Engineer: The target is the minor tail protein from Stormageddonvirus: MTARIPFRSTIRISRRVLEFLQGTHAYQSPNDRQIVSDVDRWLMEAIQNAEGDMRKDGSIRAELTTQERNALWNYVHTMRIGAQENLPDPDARGDYLAAKALMQQLEEI

The starting minibinder is: MKLEEVLKKYDNVILFKPKAYKVKGKKRPTFFIIVLHRDKNGEVINAIHEPFSIKAKTLEEAEEKLAEELLPYLEKLEAEAAAQ

Backbone model:
Amino acid sequence: MTARIPFRSTIRISRRVLEFLQGTHAYQSPNDRQIVSDVDRWLMEAIQNAEGDMRKDGSIRAELTTQERNALWNYVHTMRIGAQENLPDPDARGDYLAAKALMQQLEEI
Amino acid sequence: MKLEEVLKKYDNVILFKPKAYKVKGKKRPTFFIIVLHRDKNGEVINAIHEPFSIKAKTLEEAEEKLAEELLPYLEKLEAEAAAQ
């Protein structure tokens, strides 16, 4: 039996997007924050399982279900619009470009 | 109401870690929020994406201001959903 589920797609997640997602996980401290979506939990588990395949540029390869891809798209879309609002800032430009690139990848599947 | 309490009251809000961008030499804490719309079976049927850029000197001040803006926004969305 393979480690892949037939409906999973392979997605490359850049370091900048990964840091955005992981920062959100750390910010949602378990003390007083309820996880609002089971998909957020599944997405973070999928990313953790992929971290052993990290490239030197900090990107990872993740195999995601359709639900995980949809959550990722929503998260990256949110990252994109918030960064776009602040574009004169170089850090915002980096976030914007990273989010836009991943959204393009997700839309091509 | 504190931001923590708002987020406990509304179980359909995803709040991402804020980024402190710097625009024209001033910090602009930017909050990233997704508000999930669910059907009667609990399945997500829509997502609303809202960035909140807040002028504040500290993250704590920004979170206080965010709570003041977020609560009425969520109450409005809740009322609009009930009217449908």

Analyst: All the structures and binding outcomes here are computed, not measured.

Engineer: Say the first round puts A20I into the binder's second strand, where alanine makes no steady target contact. Gain, loss, or no real change?

Analyst: A predicted gain, so A20I enters the baseline. Isoleucine makes no steady contact either. Its branched side chain may stabilise the strand, but the contacts don't explain the result.

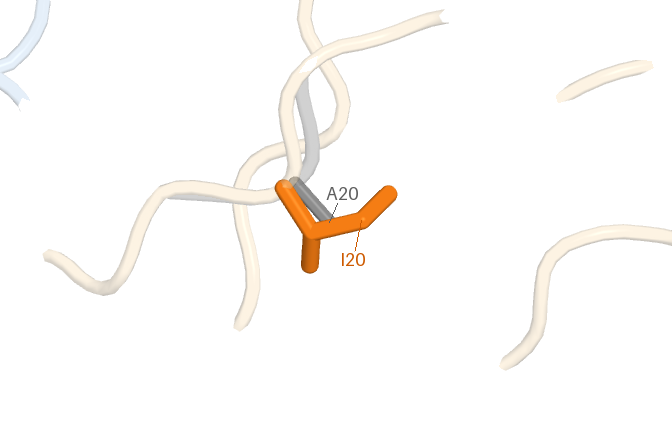
A20I, with no target residue near enough to draw; close-ups show old side chains in gray, new ones in orange and target residues in blue. These views use one predicted model apiece and draw its polar contacts as dashes; the description keeps to bonds found in a majority of the models.

Engineer: Next door, binder Y21 packs against target A83, N86, D89, D91, A92 and D95, and hydrogen-bonds to D95. Is Y21P favourable or unfavourable?

Analyst: Strongly unfavourable in the prediction, which finds no reliable bound arrangement. Proline lacks the broad ring and hydroxyl, and probably distorts the strand too.

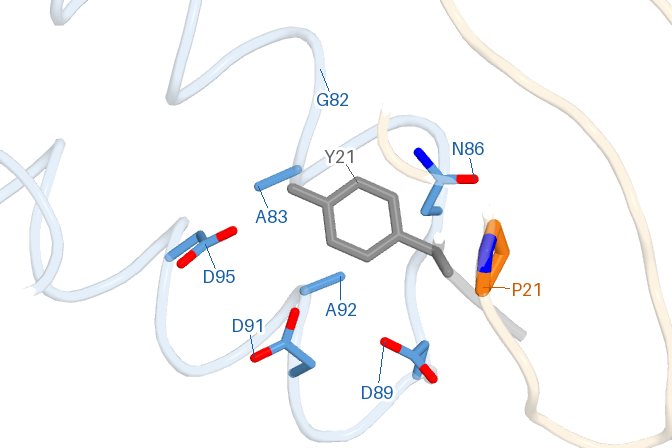
Y21P with target G82, A83, N86, D89, D91, A92 and D95.

Engineer: How would F16L, I34Y and L59F change the interaction? The binder's loop residue F16 rests on target F20, T24 and Y75, strand residue I34 on Y75, and helix residue L59 grazes Y27.

Analyst: They are predicted to weaken it greatly, leaving the binder's placement uncertain. Leucine may underfill the hydrophobic patch or tyrosine may crowd it, but the three effects can't be separated.

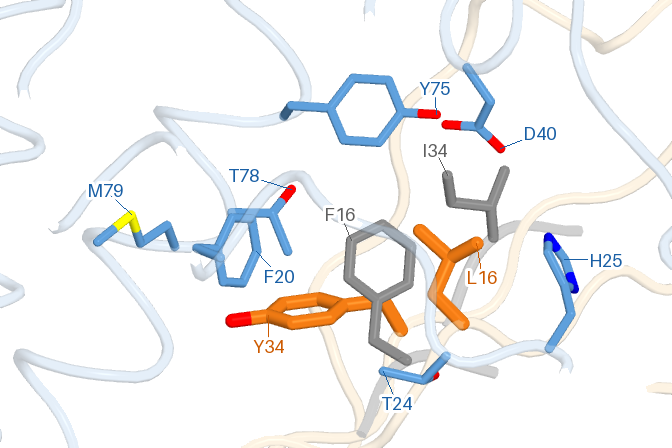
F16L and I34Y laid onto the earlier pose, near target F20, T24, Y75 and T78.

Engineer: Help me understand how K17E, K22R and E50S affect recognition. Binder K17 lies against target T24 and hydrogen-bonds to it through the backbone, K22 has a backbone bond to target D89, and E50 has no steady partner.

Analyst: Predicted recognition suffers badly, with no dependable docking. Backbone bonds could survive such swaps, so the contacts give no clear cause, though the charge reversal is a suspect.

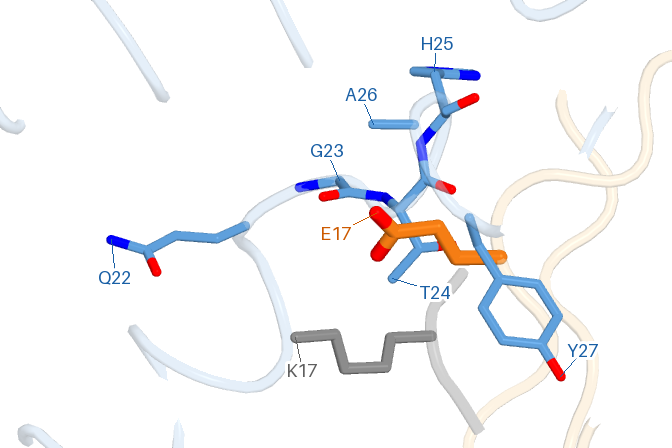
K17E laid onto the earlier pose, near target G23, T24 and Y27.

Engineer: Say we make K19Q, F32V and E63K. Gain or loss?

Analyst: Binder K19, on the second strand, forms salt bridges with target D91 and D95, despite the like-charged R16 nearby. On the third, F32 covers target F20, T78, M79 and G82, while helix residue E63 hydrogen-bonds to target Y27. The prediction is a large loss. The binder shifts, with Q19 on target Y75 and T78, V32 on T78 and I81, and K63 unpartnered. Losing the bridges, the ring or the hydrogen bond could each contribute.

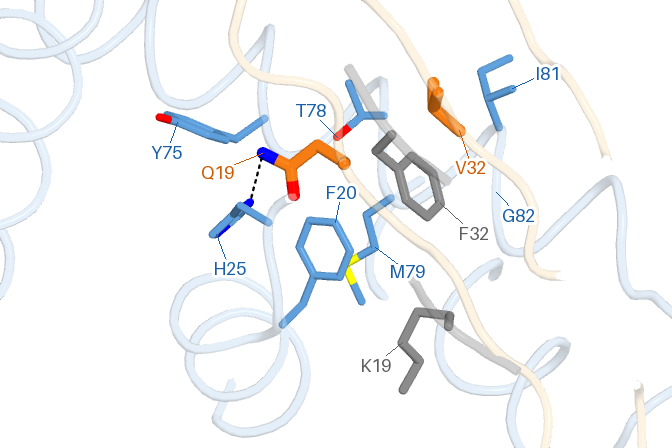
F32V and K19Q among target F20, Y75, T78, M79 and I81.

Engineer: Binder A47, on the fourth strand, has no steady contact. Is A47F favourable?

Analyst: It is predicted to be very unfavourable. The ring reaches target N74 and Y75, but the binder moves, separating its F16 from target F20 and its Y21 from target D89. The added bulk seems to displace better contacts.

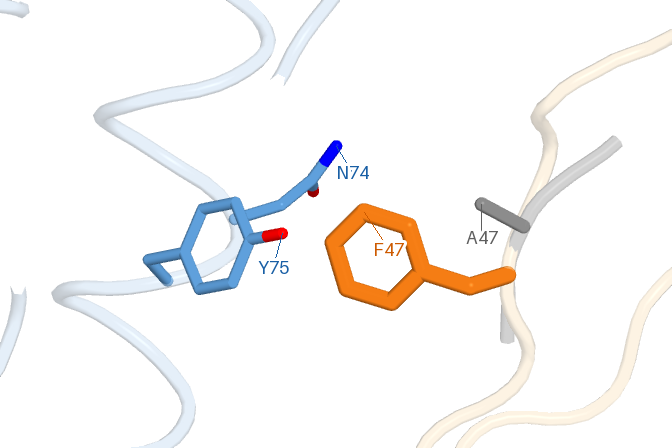
A47F beside target N74 and Y75.

Engineer: On that strand, binder P51 sits against target I81 and G82. How would P51E change the interaction?

Analyst: It would weaken it, by the prediction. Glutamate keeps G82 but leaves I81 and lies against target E85, which loses its hydrogen bond from binder S53. Repulsion between the acids is a likely cause.

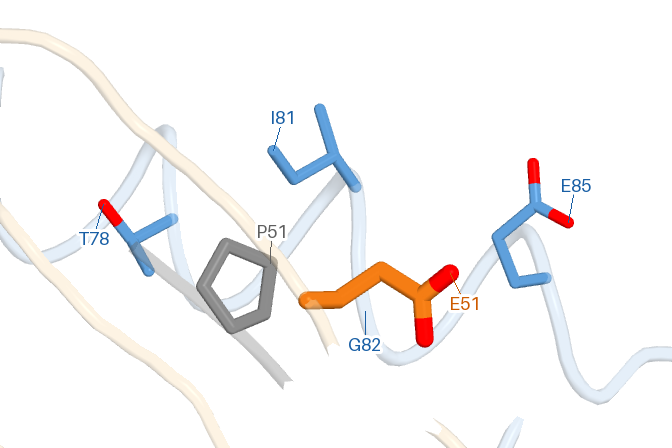
P51E with target T78, I81, G82 and E85.

Engineer: What does F16S alone do to recognition, given that ring's place on target F20, T24 and Y75?

Analyst: Modelled recognition falls sharply. Serine only brushes target Y27 and Y75, and the binder slips. This patch apparently needs a large nonpolar side chain.

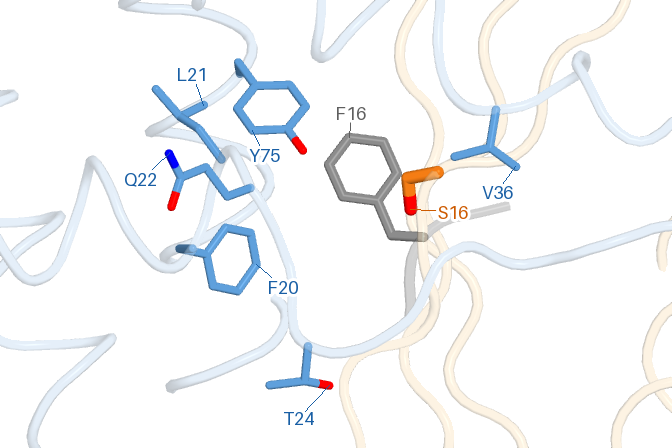
F16S near target F20, T24, V36 and Y75.

Engineer: Say we make only E63L, replacing the glutamate that hydrogen-bonds to target Y27. Gain, loss, or neither?

Analyst: A large predicted loss. Leucine finds no steady partner, and as the binder shifts, its Y21 leaves target D91 and its K22 loses the bond to D89. The glutamate probably helps fix the binder's orientation.

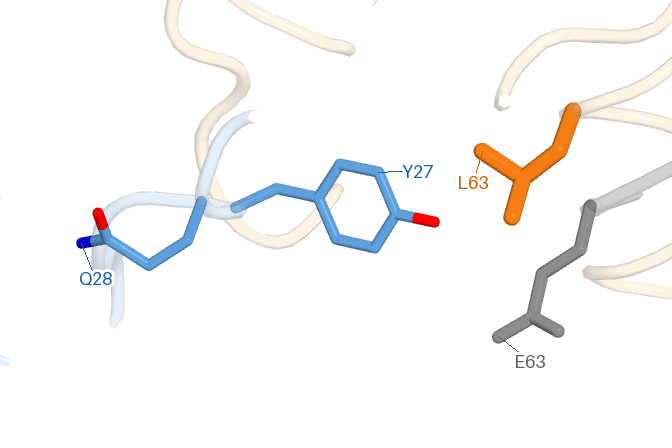
E63L near target Y27 and Q28.

Engineer: Are L7V, K19L and L59F favourable together? Binder L7, in the first helix, has no steady contact, K19 pairs with target D91 and D95, and L59 grazes Y27.

Analyst: Strongly unfavourable, as computed. In a shifted pose, V7 remains unengaged, L19 lies on target Y75 and T78, and F59 skims S29. Both replacements of binder K19 lose its salt bridges, which suggests the charge matters, though neither comes alone.

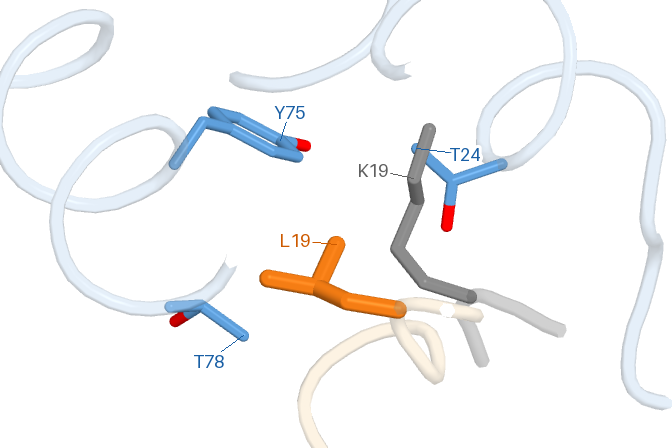
K19L with target T24, Y75 and T78, the old binder laid onto the new pose.

Engineer: Binder L36, on the third strand, just brushes target S37. How would L36F change the interaction?

Analyst: It is expected to weaken it considerably. The ring takes up target Y75, while binder I34 loses that contact and F16 leaves target F20. As with A47F, an extra ring seems to push the binder out of place.

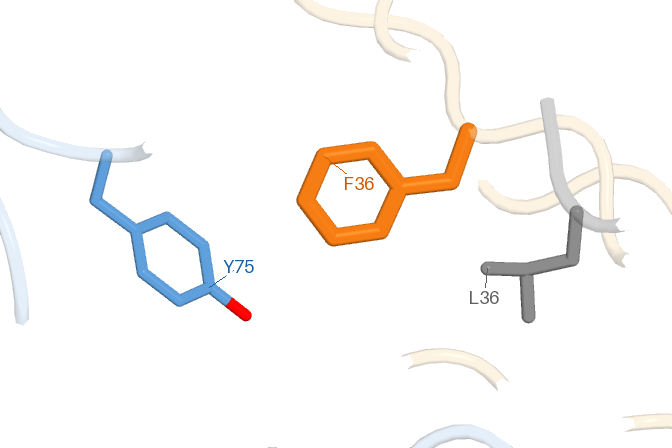
L36F against target Y75, the old binder laid onto the new pose.

Engineer: How do E4F and K17N affect recognition? Binder E4, in the first helix, grazes target P30, and K17 has its packing and backbone bond with T24.

Analyst: Predicted recognition suffers. F4 has no steady partner, and N17 only skims target G23 and Q28. A shorter side chain may seat the loop less well on T24, but E4F could share the blame.

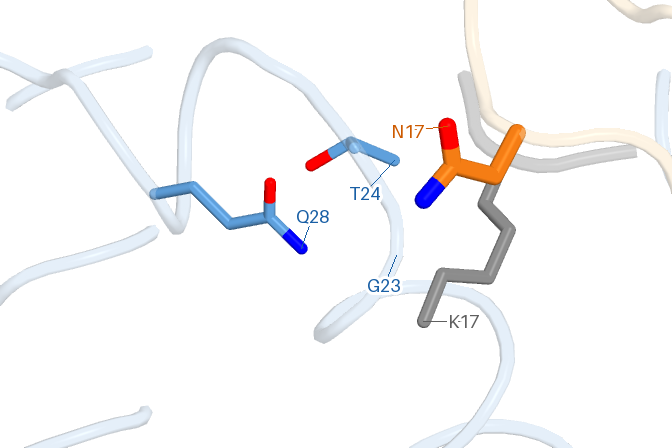
K17N near target G23, T24 and Q28.

Engineer: Say we combine I14F, H49F and E63R. Gain or loss?

Analyst: Binder I14, on the first strand, lightly touches target I35, S37 and D40. H49, on the fourth, rests on target N74 and T78, and E63 bonds to Y27. The prediction is a loss. The pose shifts, with F14 on target S29 and V36, F49 adding Y75, and R63 unpartnered. Losing the glutamate may again matter, though either ring could contribute.

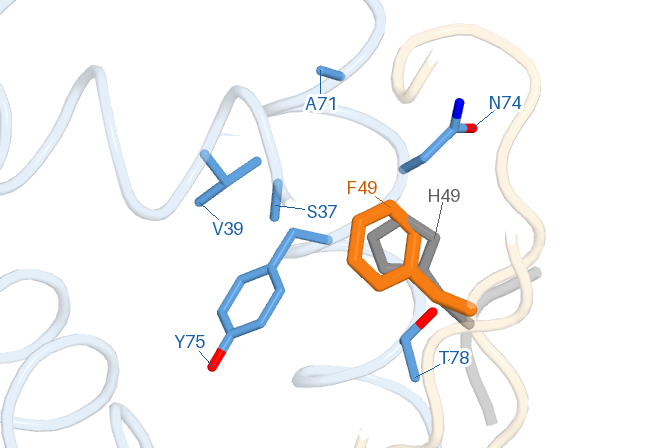
H49F with target N74, Y75 and T78.

Engineer: Is F16M with A83L favourable or unfavourable? Binder F16 covers target F20, T24 and Y75, while binder A83, near the end of the second helix, has no steady contact.

Analyst: Favourable in the prediction, and both join the baseline. M16 keeps those partners and adds target G23, while L83 stays clear of the target. Flexible, nonpolar methionine plausibly moulds to the patch, but neither change can take sole credit.

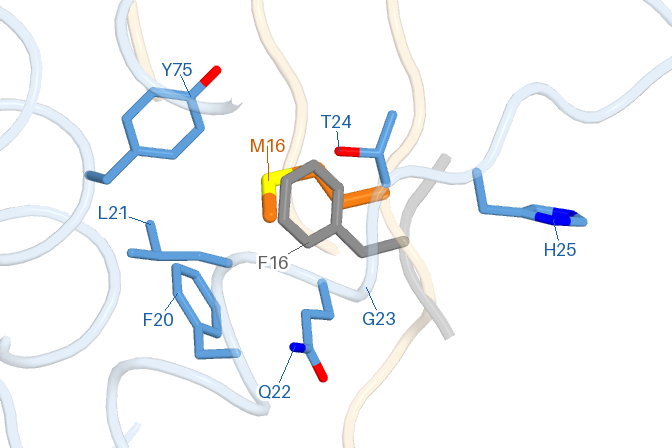
F16M with target F20, G23, T24 and Y75.

Engineer: How would K8E, V23R and I34M change the interaction? Binder K8, in the first helix, has no steady partner, V23 on the second strand packs against target N86, and I34 against Y75.

Analyst: The prediction is a much weaker interaction. The binder moves, leaving E8 unengaged, R23 just brushing target D89 and M34 on T78. Binder Y21 and K22 both lose D89, so arginine may disturb their strand, although it isn't isolated.

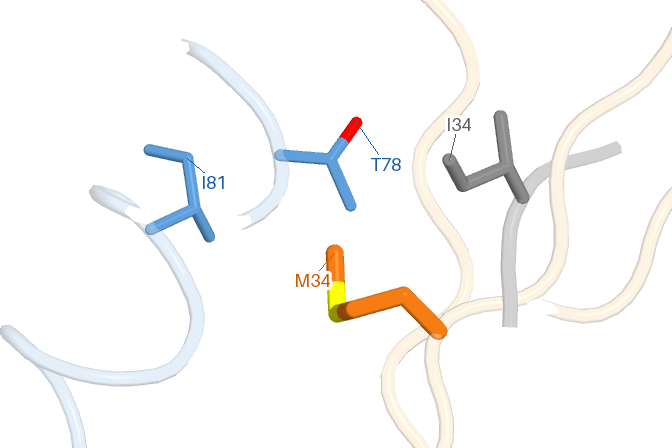
I34M with target T78 and I81, the old binder laid onto the new pose.

Engineer: What happens to recognition with E4D and the reversion M16F? Binder E4 now has no steady contact, and M16 lies on target F20, G23, T24 and Y75.

Analyst: Predicted recognition looks essentially the same, and the baseline stays. D4 forms a salt bridge with target R33, and F16 trades G23 for T78. Either large nonpolar residue seems to serve, unless the two changes offset each other.

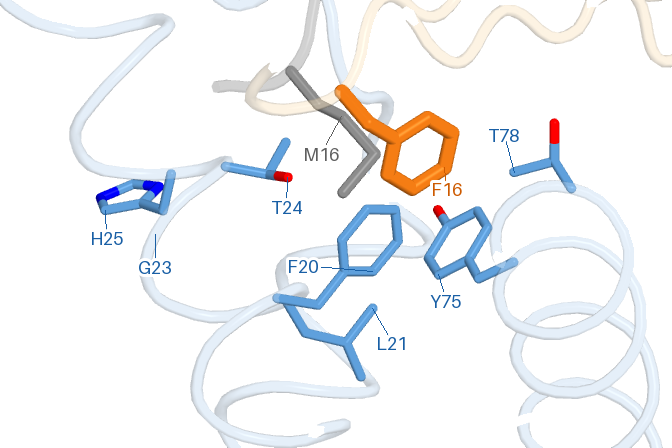
M16F with target F20, G23, T24, Y75 and T78.

Engineer: Say we put N46D, E50T and S53T into the fourth strand. Binder N46 has no steady contact, E50 grazes target T78, and S53 hydrogen-bonds to E85 and N86. Gain or loss?

Analyst: A predicted gain, and all three are carried forward. D46 remains unengaged, T50 still grazes T78, and T53 keeps only the E85 bond. Elsewhere, binder L7 and L15 pick up target Q34, and binder D11 picks up I35. Threonine suits strands and may steady the sheet, but the gain belongs to the set.

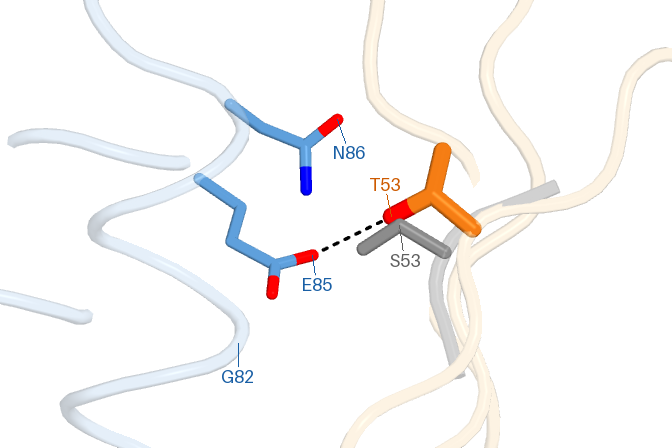
S53T with target G82, E85 and N86.

Engineer: Are K17R and I34L favourable? Binder K17 lies on target G23 and T24 with its backbone bond, and I34 on N74, Y75 and T78.

Analyst: They look neutral in the prediction, so neither is kept. R17 retains its contacts and adds target F20, L34 gives up T78, and binder D11 leaves target I35. Both swaps conserve their chemistry, which probably explains the tolerance.

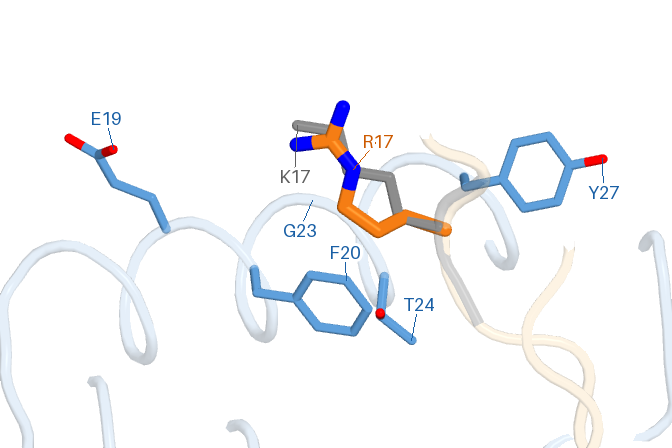
K17R with target F20, G23, T24 and Y27.

Engineer: Binder R38, on the third strand, only brushes target S37. How would R38K change the interaction?

Analyst: It likely wouldn't, by the prediction, and the baseline stands. Lysine makes no steady contact, but there seems little to lose here.

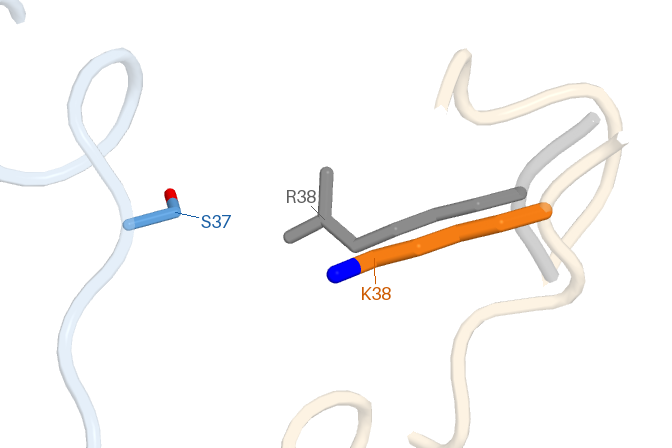
R38K near target S37.

Engineer: Which design comes out best overall?

Analyst: The one carrying F16M, A20I, N46D, E50T, S53T and A83L. Its predicted binding is far better than the start's, with a confidently modelled interface. Its sequence is: MKLEEVLKKYDNVILMKPKIYKVKGKKRPTFFIIVLHRDKNGEVIDAIHTPFTIKAKTLEEAEEKLAEELLPYLEKLEAEAALQ

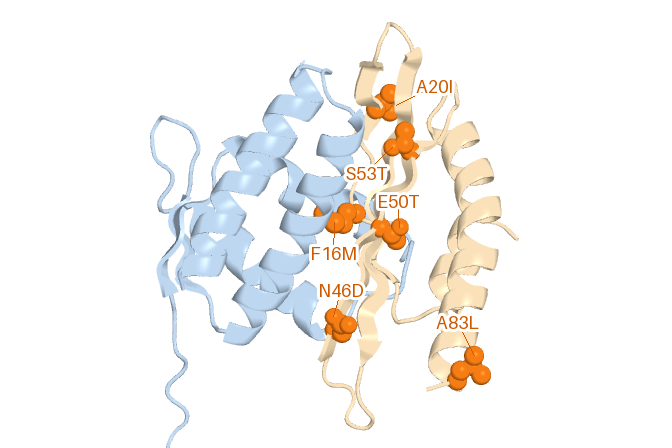
The final complex, with the target pale blue, the binder pale orange and the side chains that differ from the start as orange spheres.

Engineer: What does this target want from a binder?

Analyst: The predictions favour a nonpolar centre: methionine or phenylalanine at binder position 16, F32, and isoleucine or leucine at 34, together covering target F20, T24, Y75, T78 and M79. Around it, they favour tyrosine at 21 reaching target D95, and glutamate at 63 bonding to target Y27 and, in the final design, R33. On evidence from combined changes, they also favour lysine at 19 for target D91 and D95, a long basic residue at 17, and a small hydroxyl side chain at 53 for target E85.

They disfavour serine at binder position 16, proline at 21, an acid at 51 beside target E85, and replacing E63. They also disfavour new rings at 36 or 47, which gain contact with target Y75 but shift the binder off its established contacts.